The target is the FDX-ACB domain of the phenylalanine--tRNA ligase beta subunit from Thermotoga maritima.

Target sequence: PRFPAVRRDISFLLPKGFESVKIIELFKKSGGDLVEEVGVFDIYEGKGIPENMVSVTLYVVFRHPERTLTDEEVNKIFEEMVQKAEREFGIRRR

Starting nanobody, numbered sequentially along the chain: EVQLVESGGGVVQPGGSLRLSCAASGFTVSDDALYWYRQAAGIERELIAYILISGSTDYVDSVKGRFTISRDNSENTMYLQMNSLRAEDTGLYYCAKIDLSSRYSPPSFIWGQGTLVTVSS

Structure prediction before any mutation:
């Protein structure tokens, strides 16, 4: 009886010590009722990552209770969520 | 040119207070997230506090409740008020921002030169 979920992943370069939970909270707020889950998928610190930074990959699961979401509408909402995080936290997606 | 200049460091006894300043030029302090780092001898710089564009602040556990970050747009300056100082707070204190001016280059930090805080009896 549930409609299909749509998942998107995004990586950010974050200062070491920055709590990624702040981004998770912003994603839940800005994505509203369509966001079912946000979590950390991967944390990478190695070659290609600037000193004092870490690459953190988050996943976002979207679901609508009454219909199937299109990729186009999810992409629009997701892009808005990511842009807001970049602006609010002064960070950049990879 | 974006620059950050720290000041206000000095020698203080345990339990004392200091206020650090981070004067900014080339950008407005309220338009970016800004960070305070510290570096003890022989240790990597560590993030200790930050203030976001929204004005939201956060702190690492070791300074929470003792340090307060703020900014003053009229002086284009960020501050770090440090109370109840301890020997472990000794180090070079840096303010920083992330340079996001080019989407073709990886982000990097822009650092000040640092201001020394020594906590000793």
């Amino acid at each position: 009886p549930r409609f299909p979920a749509v998942r998107r992943d995004i990586s950010f370069l974050l200062p070491k010590g920055f709590e990624s939970v702040k981004i998770i909270e912003l994603f839940k707020k800005s994505g509203g009722d369509l966001v079912e889950e946000v979590g950390v998928f991967d944390i990478y610190e190695g070659k290609g990552i600037p000193e004092n930074m870490v690459s953190v990959t988050l996943y976002v699961v979207f679901r609508h209770p009454e219909r199937t979401l299109t990729d186009e509408e999810v992409n629009k909402i997701f892009e808005e969520m990511v842009q807001k995080a970049e602006r609010e936290f002064g960070i950049r997606r990879r | 040119e974006v620059q950050l200049v720290e000041s206000g460091g000095g020698v203080v006894q345990p339990g004392g207070s200091l206020r650090l300043s981070c004067a900014a030029s080339g950008f407005t302090v309220s338009d970016d997230a800004l960070y305070w780092y510290r570096q003890a001898a022989g240790i990597e710089r560590e993030l200790i506090a930050y203030i976001l564009i929204s004005g939201s602040t956060d702190y690492v556990d070791s300074v929470k409740g003792r340090f307060t970050i703020s900014r003053d747009n009229s002086e284009n300056t960020m501050y770090l008020q440090m109370n109840s100082l301890r020997a472990e707070d000794t180090g070079l204190y840096y303010c920083a921002k992330i340079d996001l001016s080019s989407r073709y280059s990886p982000p990097s930090f822009i650092w000040g030169q640092g201001t020394l805080v020594t906590v000793s009896s």

The structures and binding effects we discuss may be plausible, but all are computed and none is measured.

## Variant 1: S54K, S102Y, P106D

We begin with S54K in the binder's CDR2, plus S102Y and P106D in CDR3. Ser54 hydrogen-bonds to target Glu88, Ser102 makes a backbone hydrogen bond to target Arg92, and Pro106 has no consistent partner.

Predicted affinity falls relative to the parent, our name for the best design so far, and we keep the starting sequence. The variant cannot be placed reliably on the target, so its contacts are unknown. Disturbed hydrogen bonds or a loop loosened by losing proline could be responsible.

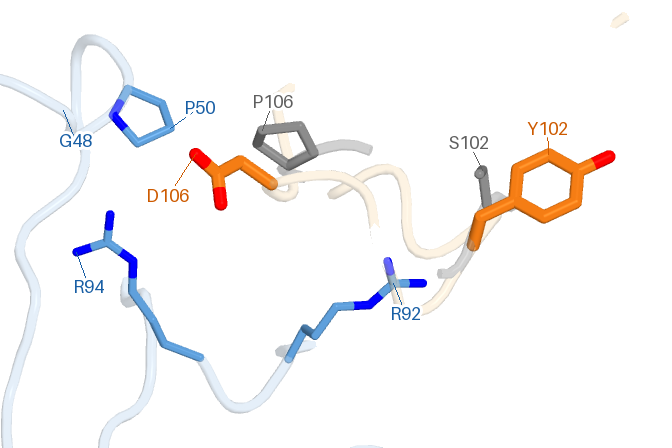
P106D and S102Y are shown with target Gly48, Pro50, Arg92 and Arg94, with old side chains in gray, new ones in orange and target residues in blue. Throughout, dashed lines are the polar contacts of just the one model drawn; only those that persist from model to model count as bonds in the text.

## Variant 2: A33H, S54N, S102E

Here S54N and S102E replace the same two hydrogen-bonding serines, while A33H changes a CDR1 alanine that grazes target Phe89 and Gly90.

This variant is expected to be a much weaker binder, and no dependable binding geometry emerges. Histidine may be too large for the space around the alanine, although either serine substitution could contribute.

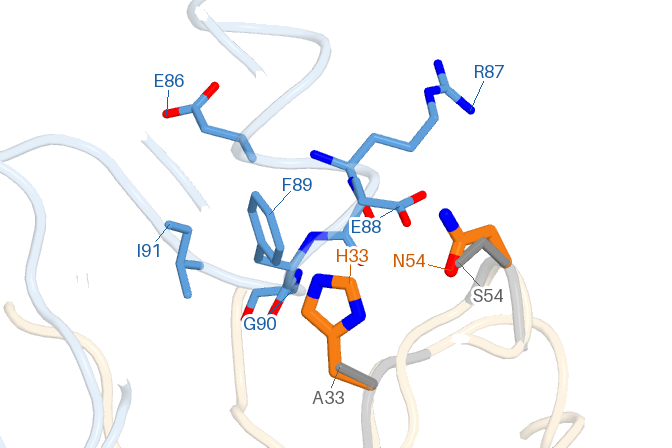
A33H and S54N appear beside target residues Glu86 through Ile91, with the variant laid onto the parent's pose.

## Variant 3: Y50I, S101D, P107N

Next come Y50I, S101D and P107N. In CDR2, Tyr50 rests against target Phe18. In CDR3, Pro107 sits against target Leu13 and Arg92, and Ser101 just reaches that arginine.

Together they are predicted to impair binding severely, leaving the arrangement of the complex uncertain. Two packing rings disappear at once, and an aspartate near the target's arginine evidently cannot compensate.

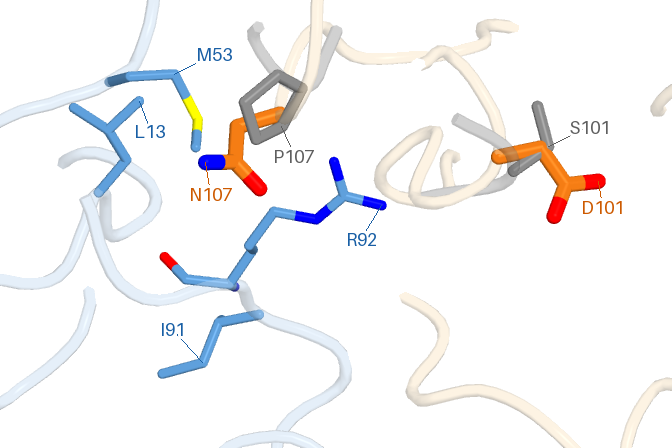
This view shows P107N and S101D with target Leu13, Met53, Ile91 and Arg92.

## Variant 4: I98T, S105T, S108G

I98T, S105T and S108G all lie in CDR3. Ile98 nestles against target Pro15 and Met53, Ser105 makes a backbone hydrogen bond to target Arg92, and Ser108 brushes target Met53.

Predicted affinity is essentially unchanged, and the parent stays. Thr98 trades the packing for a hydrogen bond to the backbone of target Gly90. Thr105 only skims target Arg92, Gly108 lightly meets target Pro50 and Met53, and binder Leu100 loses its packing against target Ile91. Threonine is compact and branched like isoleucine, and its new bond may offset these losses.

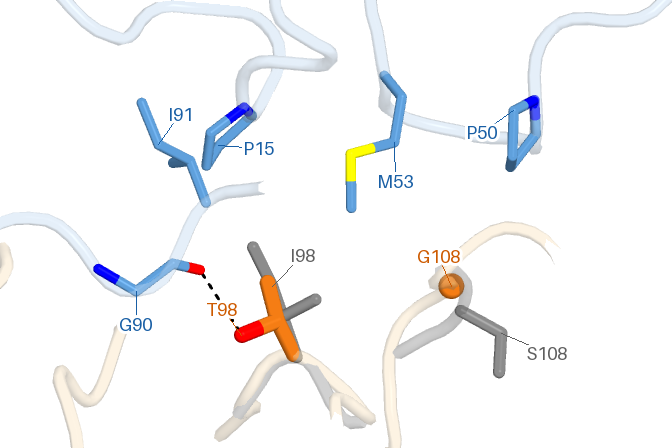
I98T and S108G are drawn with target Pro15, Pro50, Met53, Gly90 and Ile91.

## Variant 5: S54R, R103W

Now S54R replaces the CDR2 serine that bonds to target Glu88, and R103W replaces a CDR3 arginine in marginal contact with target Arg92.

The variant is predicted to bind about as well as the parent, which we retain. Trp103 lies against target Arg92, but Arg54 hardly reaches target Glu88 and forms no salt bridge. Binder Leu100 again loses its packing with target Ile91. The gains and losses plausibly cancel.

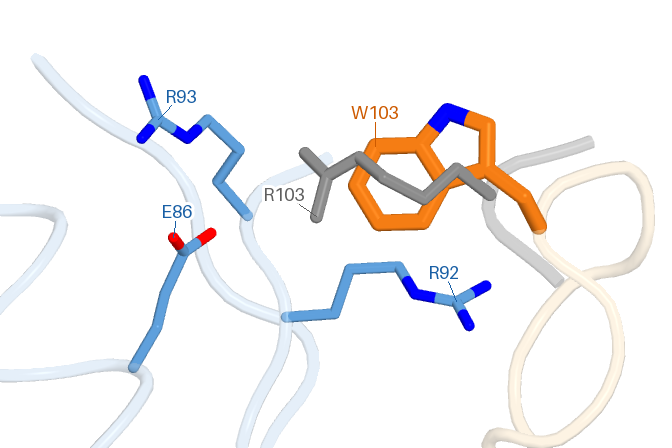
R103W is shown alongside target Glu86, Arg92 and Arg93.

## Variant 6: L100F

Consider a single substitution, L100F. This CDR3 leucine lies along target Gly90, Ile91 and Arg92, with a backbone hydrogen bond to the last.

Predicted affinity falls sharply, and the binder has no well-defined placement. Both side chains are hydrophobic, so shape is the likely issue: a rigid, flat ring may not fit where leucine does, and could pull the backbone away from its partner.

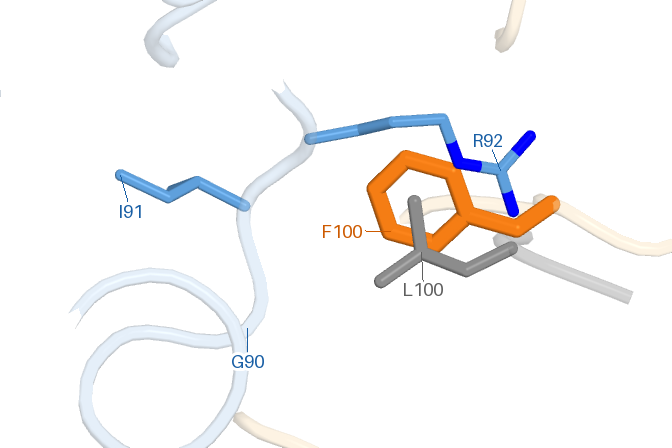
L100F appears with target Gly90, Ile91 and Arg92.

## Variant 7: A33N, D58Q, R103S

This variant combines A33N, D58Q and R103S. Asp58 in CDR2 packs against target Lys22 and forms a salt bridge with it, while lying near the like-charged target Glu19. Binder Ala33 lightly touches target Phe89 and Gly90, as binder Arg103 does target Arg92.

The combination is expected to reduce affinity, and it gives no trustworthy contacts to inspect. Neutral glutamine would relieve any repulsion but also give up the salt bridge, perhaps a poor trade. Crowding at position 33 is another possibility.

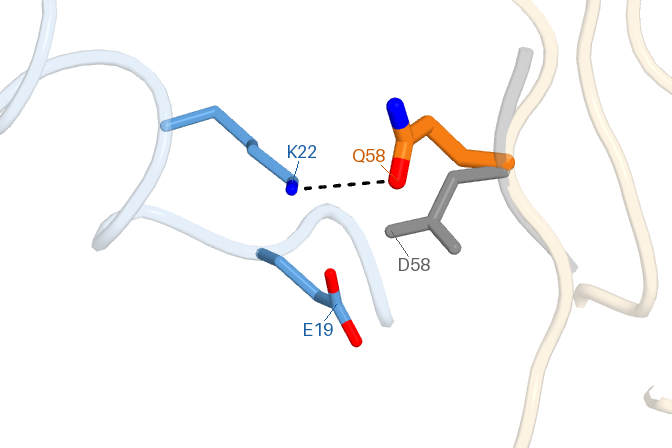
D58Q is pictured with target Glu19 and Lys22.

## Variant 8: I98V, L100E

Back in CDR3, I98V shortens the side chain against target Pro15 and Met53, and L100E puts an acid in place of the leucine along target Gly90 to Arg92.

The pair is predicted to bind worse, with no settled pose. Glutamate might seem a natural partner for the target's arginine, but burying a charge where leucine packs is probably costly. We cannot separate out the effect of valine.

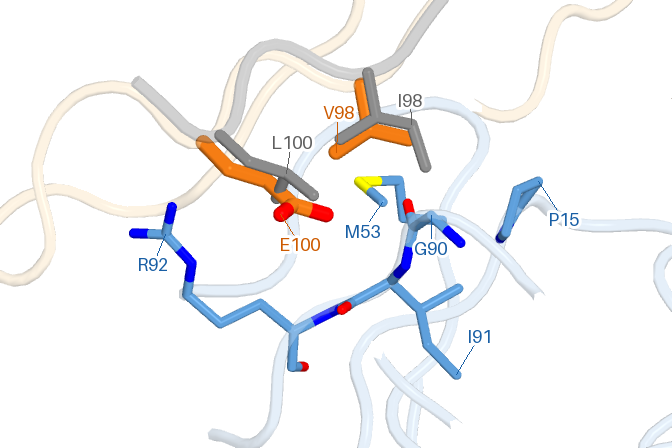
Here are L100E and I98V with target Pro15, Met53, Gly90, Ile91 and Arg92.

## Variant 9: L100F, S102D, R103S

L100F now comes with S102D and R103S. All three original CDR3 residues meet target Arg92: Leu100 through packing and a backbone hydrogen bond, Ser102 through another backbone bond, and Arg103 only faintly.

A large fall in predicted affinity follows, and the interface is unresolved. L100F alone has a similar effect, so the simplest reading is that making the loop more negative does not rescue the phenylalanine.

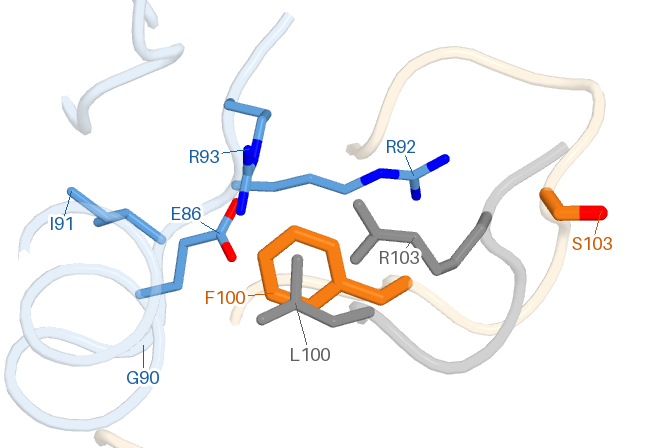
L100F and R103S are displayed with target Glu86 and Gly90 through Arg93.

## Variant 10: I98R

With I98R, a long, positively charged side chain replaces the CDR3 isoleucine that contacts target Pro15 and Met53.

This is predicted to impair binding greatly. No reliable complex is obtained, but we can infer that arginine suits this nonpolar patch poorly, since it needs both extra room and water or a partner for its charge.

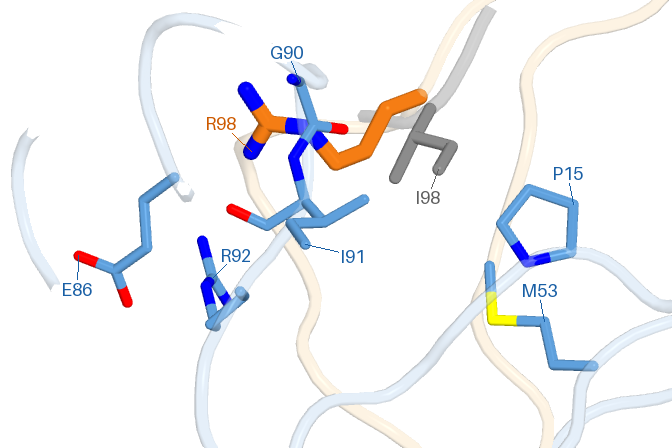
I98R, laid onto the parent's pose, is shown with target Pro15, Met53, Glu86 and Gly90 through Arg92.

## Variant 11: Y35T

We move to CDR1 for Y35T. Tyr35 leans on target Pro15 and hydrogen-bonds to the backbone of target Phe89.

The result is expected to be a weaker binder, and its position on the target is uncertain. Threonine keeps a hydroxyl group, but it is probably too short to reproduce either the bond or the ring's packing.

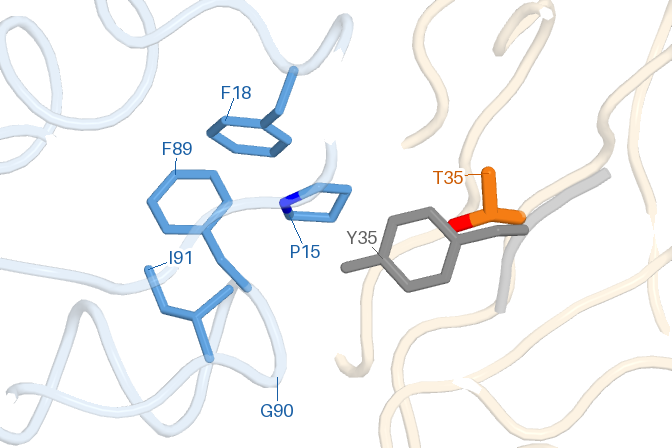
Y35T is seen with target Pro15, Phe18, Phe89, Gly90 and Ile91.

## Variant 12: Y50L, F109Y

Y50L and F109Y alter two of the binder's aromatic residues. Tyr50 contacts target Phe18, while Phe109 in CDR3 lies against target Pro15, Asn52 and Met53.

The variant is predicted to bind far worse, without a credible pose. Leucine may be a poor stand-in for ring-to-ring packing, or the added hydroxyl at position 109 may be hard to accommodate. This pairing cannot tell us which.

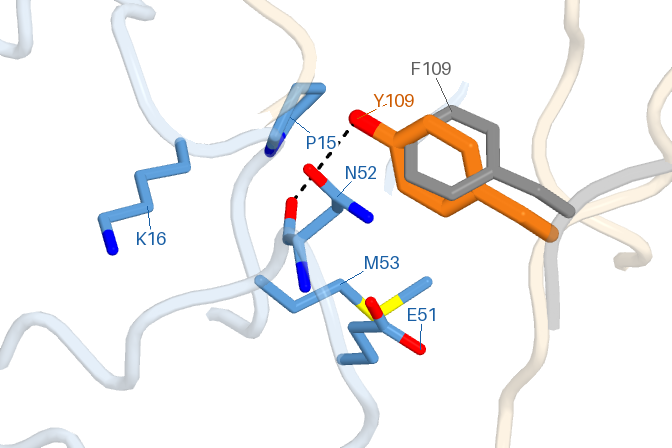
F109Y is drawn among target Pro15, Lys16, Glu51, Asn52 and Met53.

## Variant 13: S108R

S108R places an arginine at a CDR3 position where serine makes only glancing contact with target Met53.

Predicted affinity rises, and this variant becomes the parent. Arg108 has no persistent contact with the target, so the contacts do not explain the gain. An indirect effect on the loop's shape is conceivable.

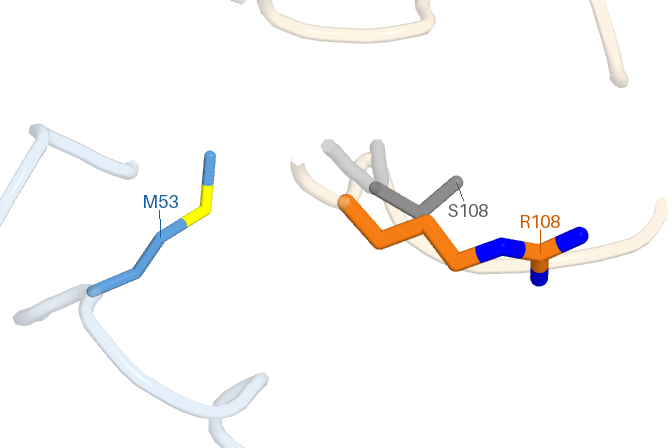
S108R is shown with target Met53.

## Variant 14: L52Y, I53R, R108S

L52Y and I53R change CDR2, while R108S returns serine to a position now lacking a steady partner. In the parent, Leu52 packs against target Glu88 and Phe89, and Ile53 only grazes target Arg87 and Glu88.

The set is expected to enhance affinity, and we carry all three substitutions forward. Tyr52 keeps the leucine's contacts and adds target Phe18. Arg53 packs against target Arg87, despite their like charges, and against target Glu88, with which it forms a backbone-to-backbone hydrogen bond. Ser108 again brushes target Met53.

Elsewhere, binder Ser54 gains a backbone hydrogen bond to target Glu88, and binder Pro107 gains packing with target Met53. Framework Glu44 loses its salt bridge to target Lys16, and binder Asp58 is no longer close to target Glu19. A closer fit of CDR2 is a reasonable explanation, though no single substitution is isolated.

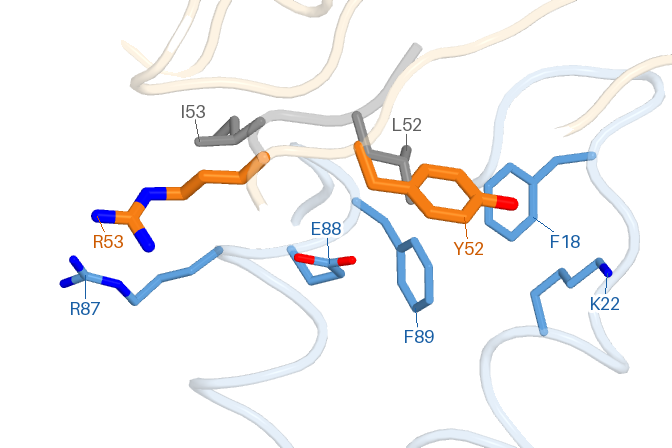
L52Y and I53R appear with target Phe18, Lys22, Arg87, Glu88 and Phe89.

## Variant 15: A33Y, D58I, R103G

On this parent we examine A33Y, D58I and R103G. Binder Ala33 now packs against target Phe89, Asp58 keeps its salt bridge to target Lys22, and Arg103 sits near the like-charged target Arg92.

Predicted affinity falls steeply, and no clear binding mode remains. Tyrosine could overfill the alanine's space, and isoleucine cannot form the salt bridge. Any relief from removing the arginine's charge appears insufficient.

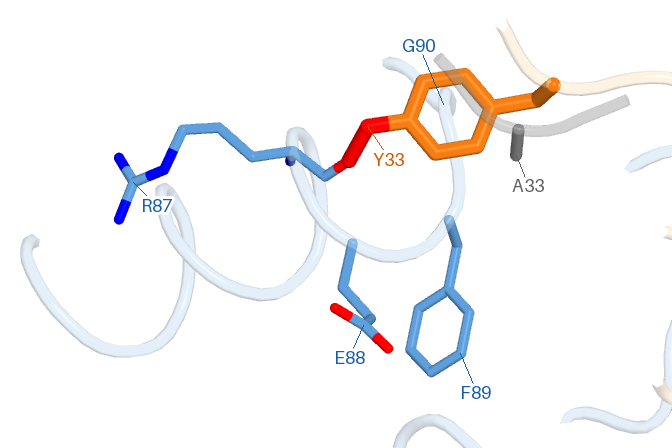
A33Y is pictured beside target Arg87, Glu88, Phe89 and Gly90.

## Variant 16: A33N, Y50R, F109L

A33N, Y50R and F109L change one packing residue in each CDR. Ala33 meets target Phe89, Tyr50 meets target Phe18, and Phe109 meets target Pro15, Asn52 and Met53.

These substitutions are expected to reduce affinity greatly. The binder is modelled in a different pose, where Asn33 hydrogen-bonds to the backbone of target Phe41, Arg50 forms a salt bridge with target Asp42, and Leu109 contacts target Ile43 and Glu45. These contacts more likely reflect loss of the original fit than a useful second site.

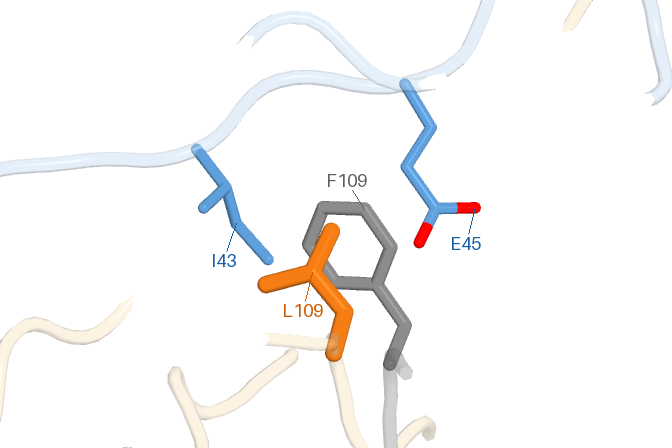
F109L is shown with target Ile43 and Glu45, with the parent laid onto the new pose.

## Variant 17: Y52L, S108A

Y52L restores leucine where the CDR2 tyrosine touches target Phe18, Glu88 and Phe89. S108A removes the hydroxyl from the CDR3 serine that skims target Met53.

The pair is predicted to improve binding and gives us a new parent. Leu52 packs against target Glu88 and Phe89, and Ala108 still only skims target Met53. Binder Glu44 regains its salt bridge with target Lys16, while Asp58 is again near target Glu19 and Pro107 loses its packing with target Met53. The recovered salt bridge may help, but these mixed changes offer no clear explanation.

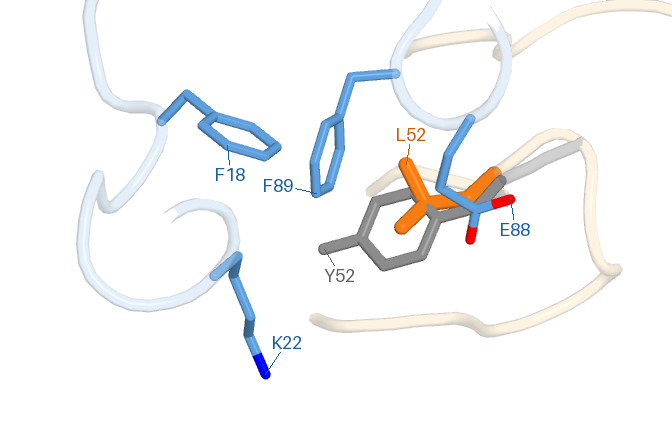
Y52L is displayed with target Phe18, Lys22, Glu88 and Phe89.

## Variant 18: I98F

I98F introduces an aromatic ring where the binder's isoleucine rests against target Pro15 and Met53.

This variant is expected to be a far weaker binder, and the parent stands. Its pose is unreliable, but the pattern at position 98 suggests a size limit: threonine is tolerated in one combination, whereas the larger arginine and phenylalanine are each strongly disfavored.

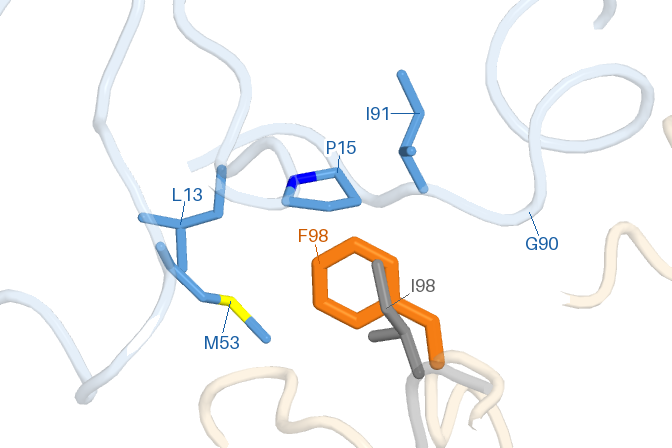
I98F is drawn with target Leu13, Pro15, Met53, Gly90 and Ile91.

## The best design and what the predictions favor

Variant 17 is the best design overall: EVQLVESGGGVVQPGGSLRLSCAASGFTVSDDALYWYRQAAGIERELIAYILRSGSTDYVDSVKGRFTISRDNSENTMYLQMNSLRAEDTGLYYCAKIDLSSRYSPPAFIWGQGTLVTVSS

It differs from the start only by I53R and S108A, yet is predicted to bind far better. Confidence in its modelled interface is moderate.

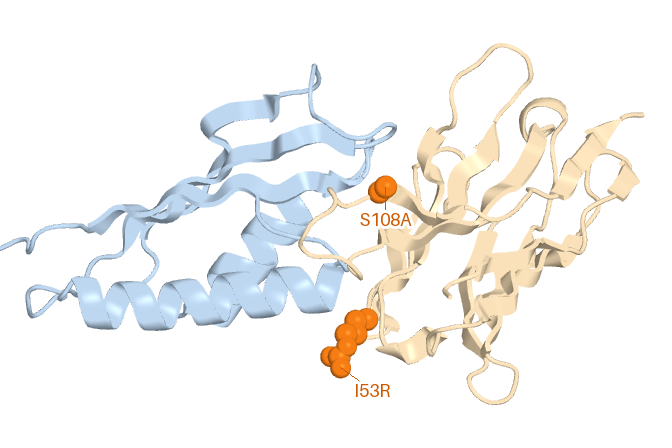
The whole final complex shows the target in pale blue and the binder in pale orange, with the I53R and S108A side chains as orange spheres.

So what does this target want? The predictions favor a closely fitted, largely nonpolar core. The binder's aromatic Tyr35, Tyr50 and Phe109 cover target Pro15, Phe18 and Met53, supported by framework Leu47 on target Gly17 and Phe18, and framework Trp111 on target Asn52. Single substitutions give the clearest case for keeping tyrosine at 35, a compact side chain such as isoleucine at 98, and leucine at 100.

Around that core, they favor CDR3 holding target Arg92 through backbone hydrogen bonds from Leu100 and Ser102 and packing from Pro107. In CDR2, the preferred combination is Leu52, Arg53 and Ser54 gathered around target Glu88. Acids at binder positions 44 and 58 pair with target Lys16 and Lys22, although neither is tested alone. Binder position 108 accepts varied side chains, with alanine in the best design.

The predictions argue against bulky replacements at binder positions 98 and 100, and against shortening Tyr35. More tentatively, because these substitutions come in groups, they discourage enlarging Ala33, putting a charge at 100, neutralizing Asp58, or replacing Tyr50, Ser102, Pro107 or Phe109. They favor keeping the core intact and making adjustments at its lightly touching edges.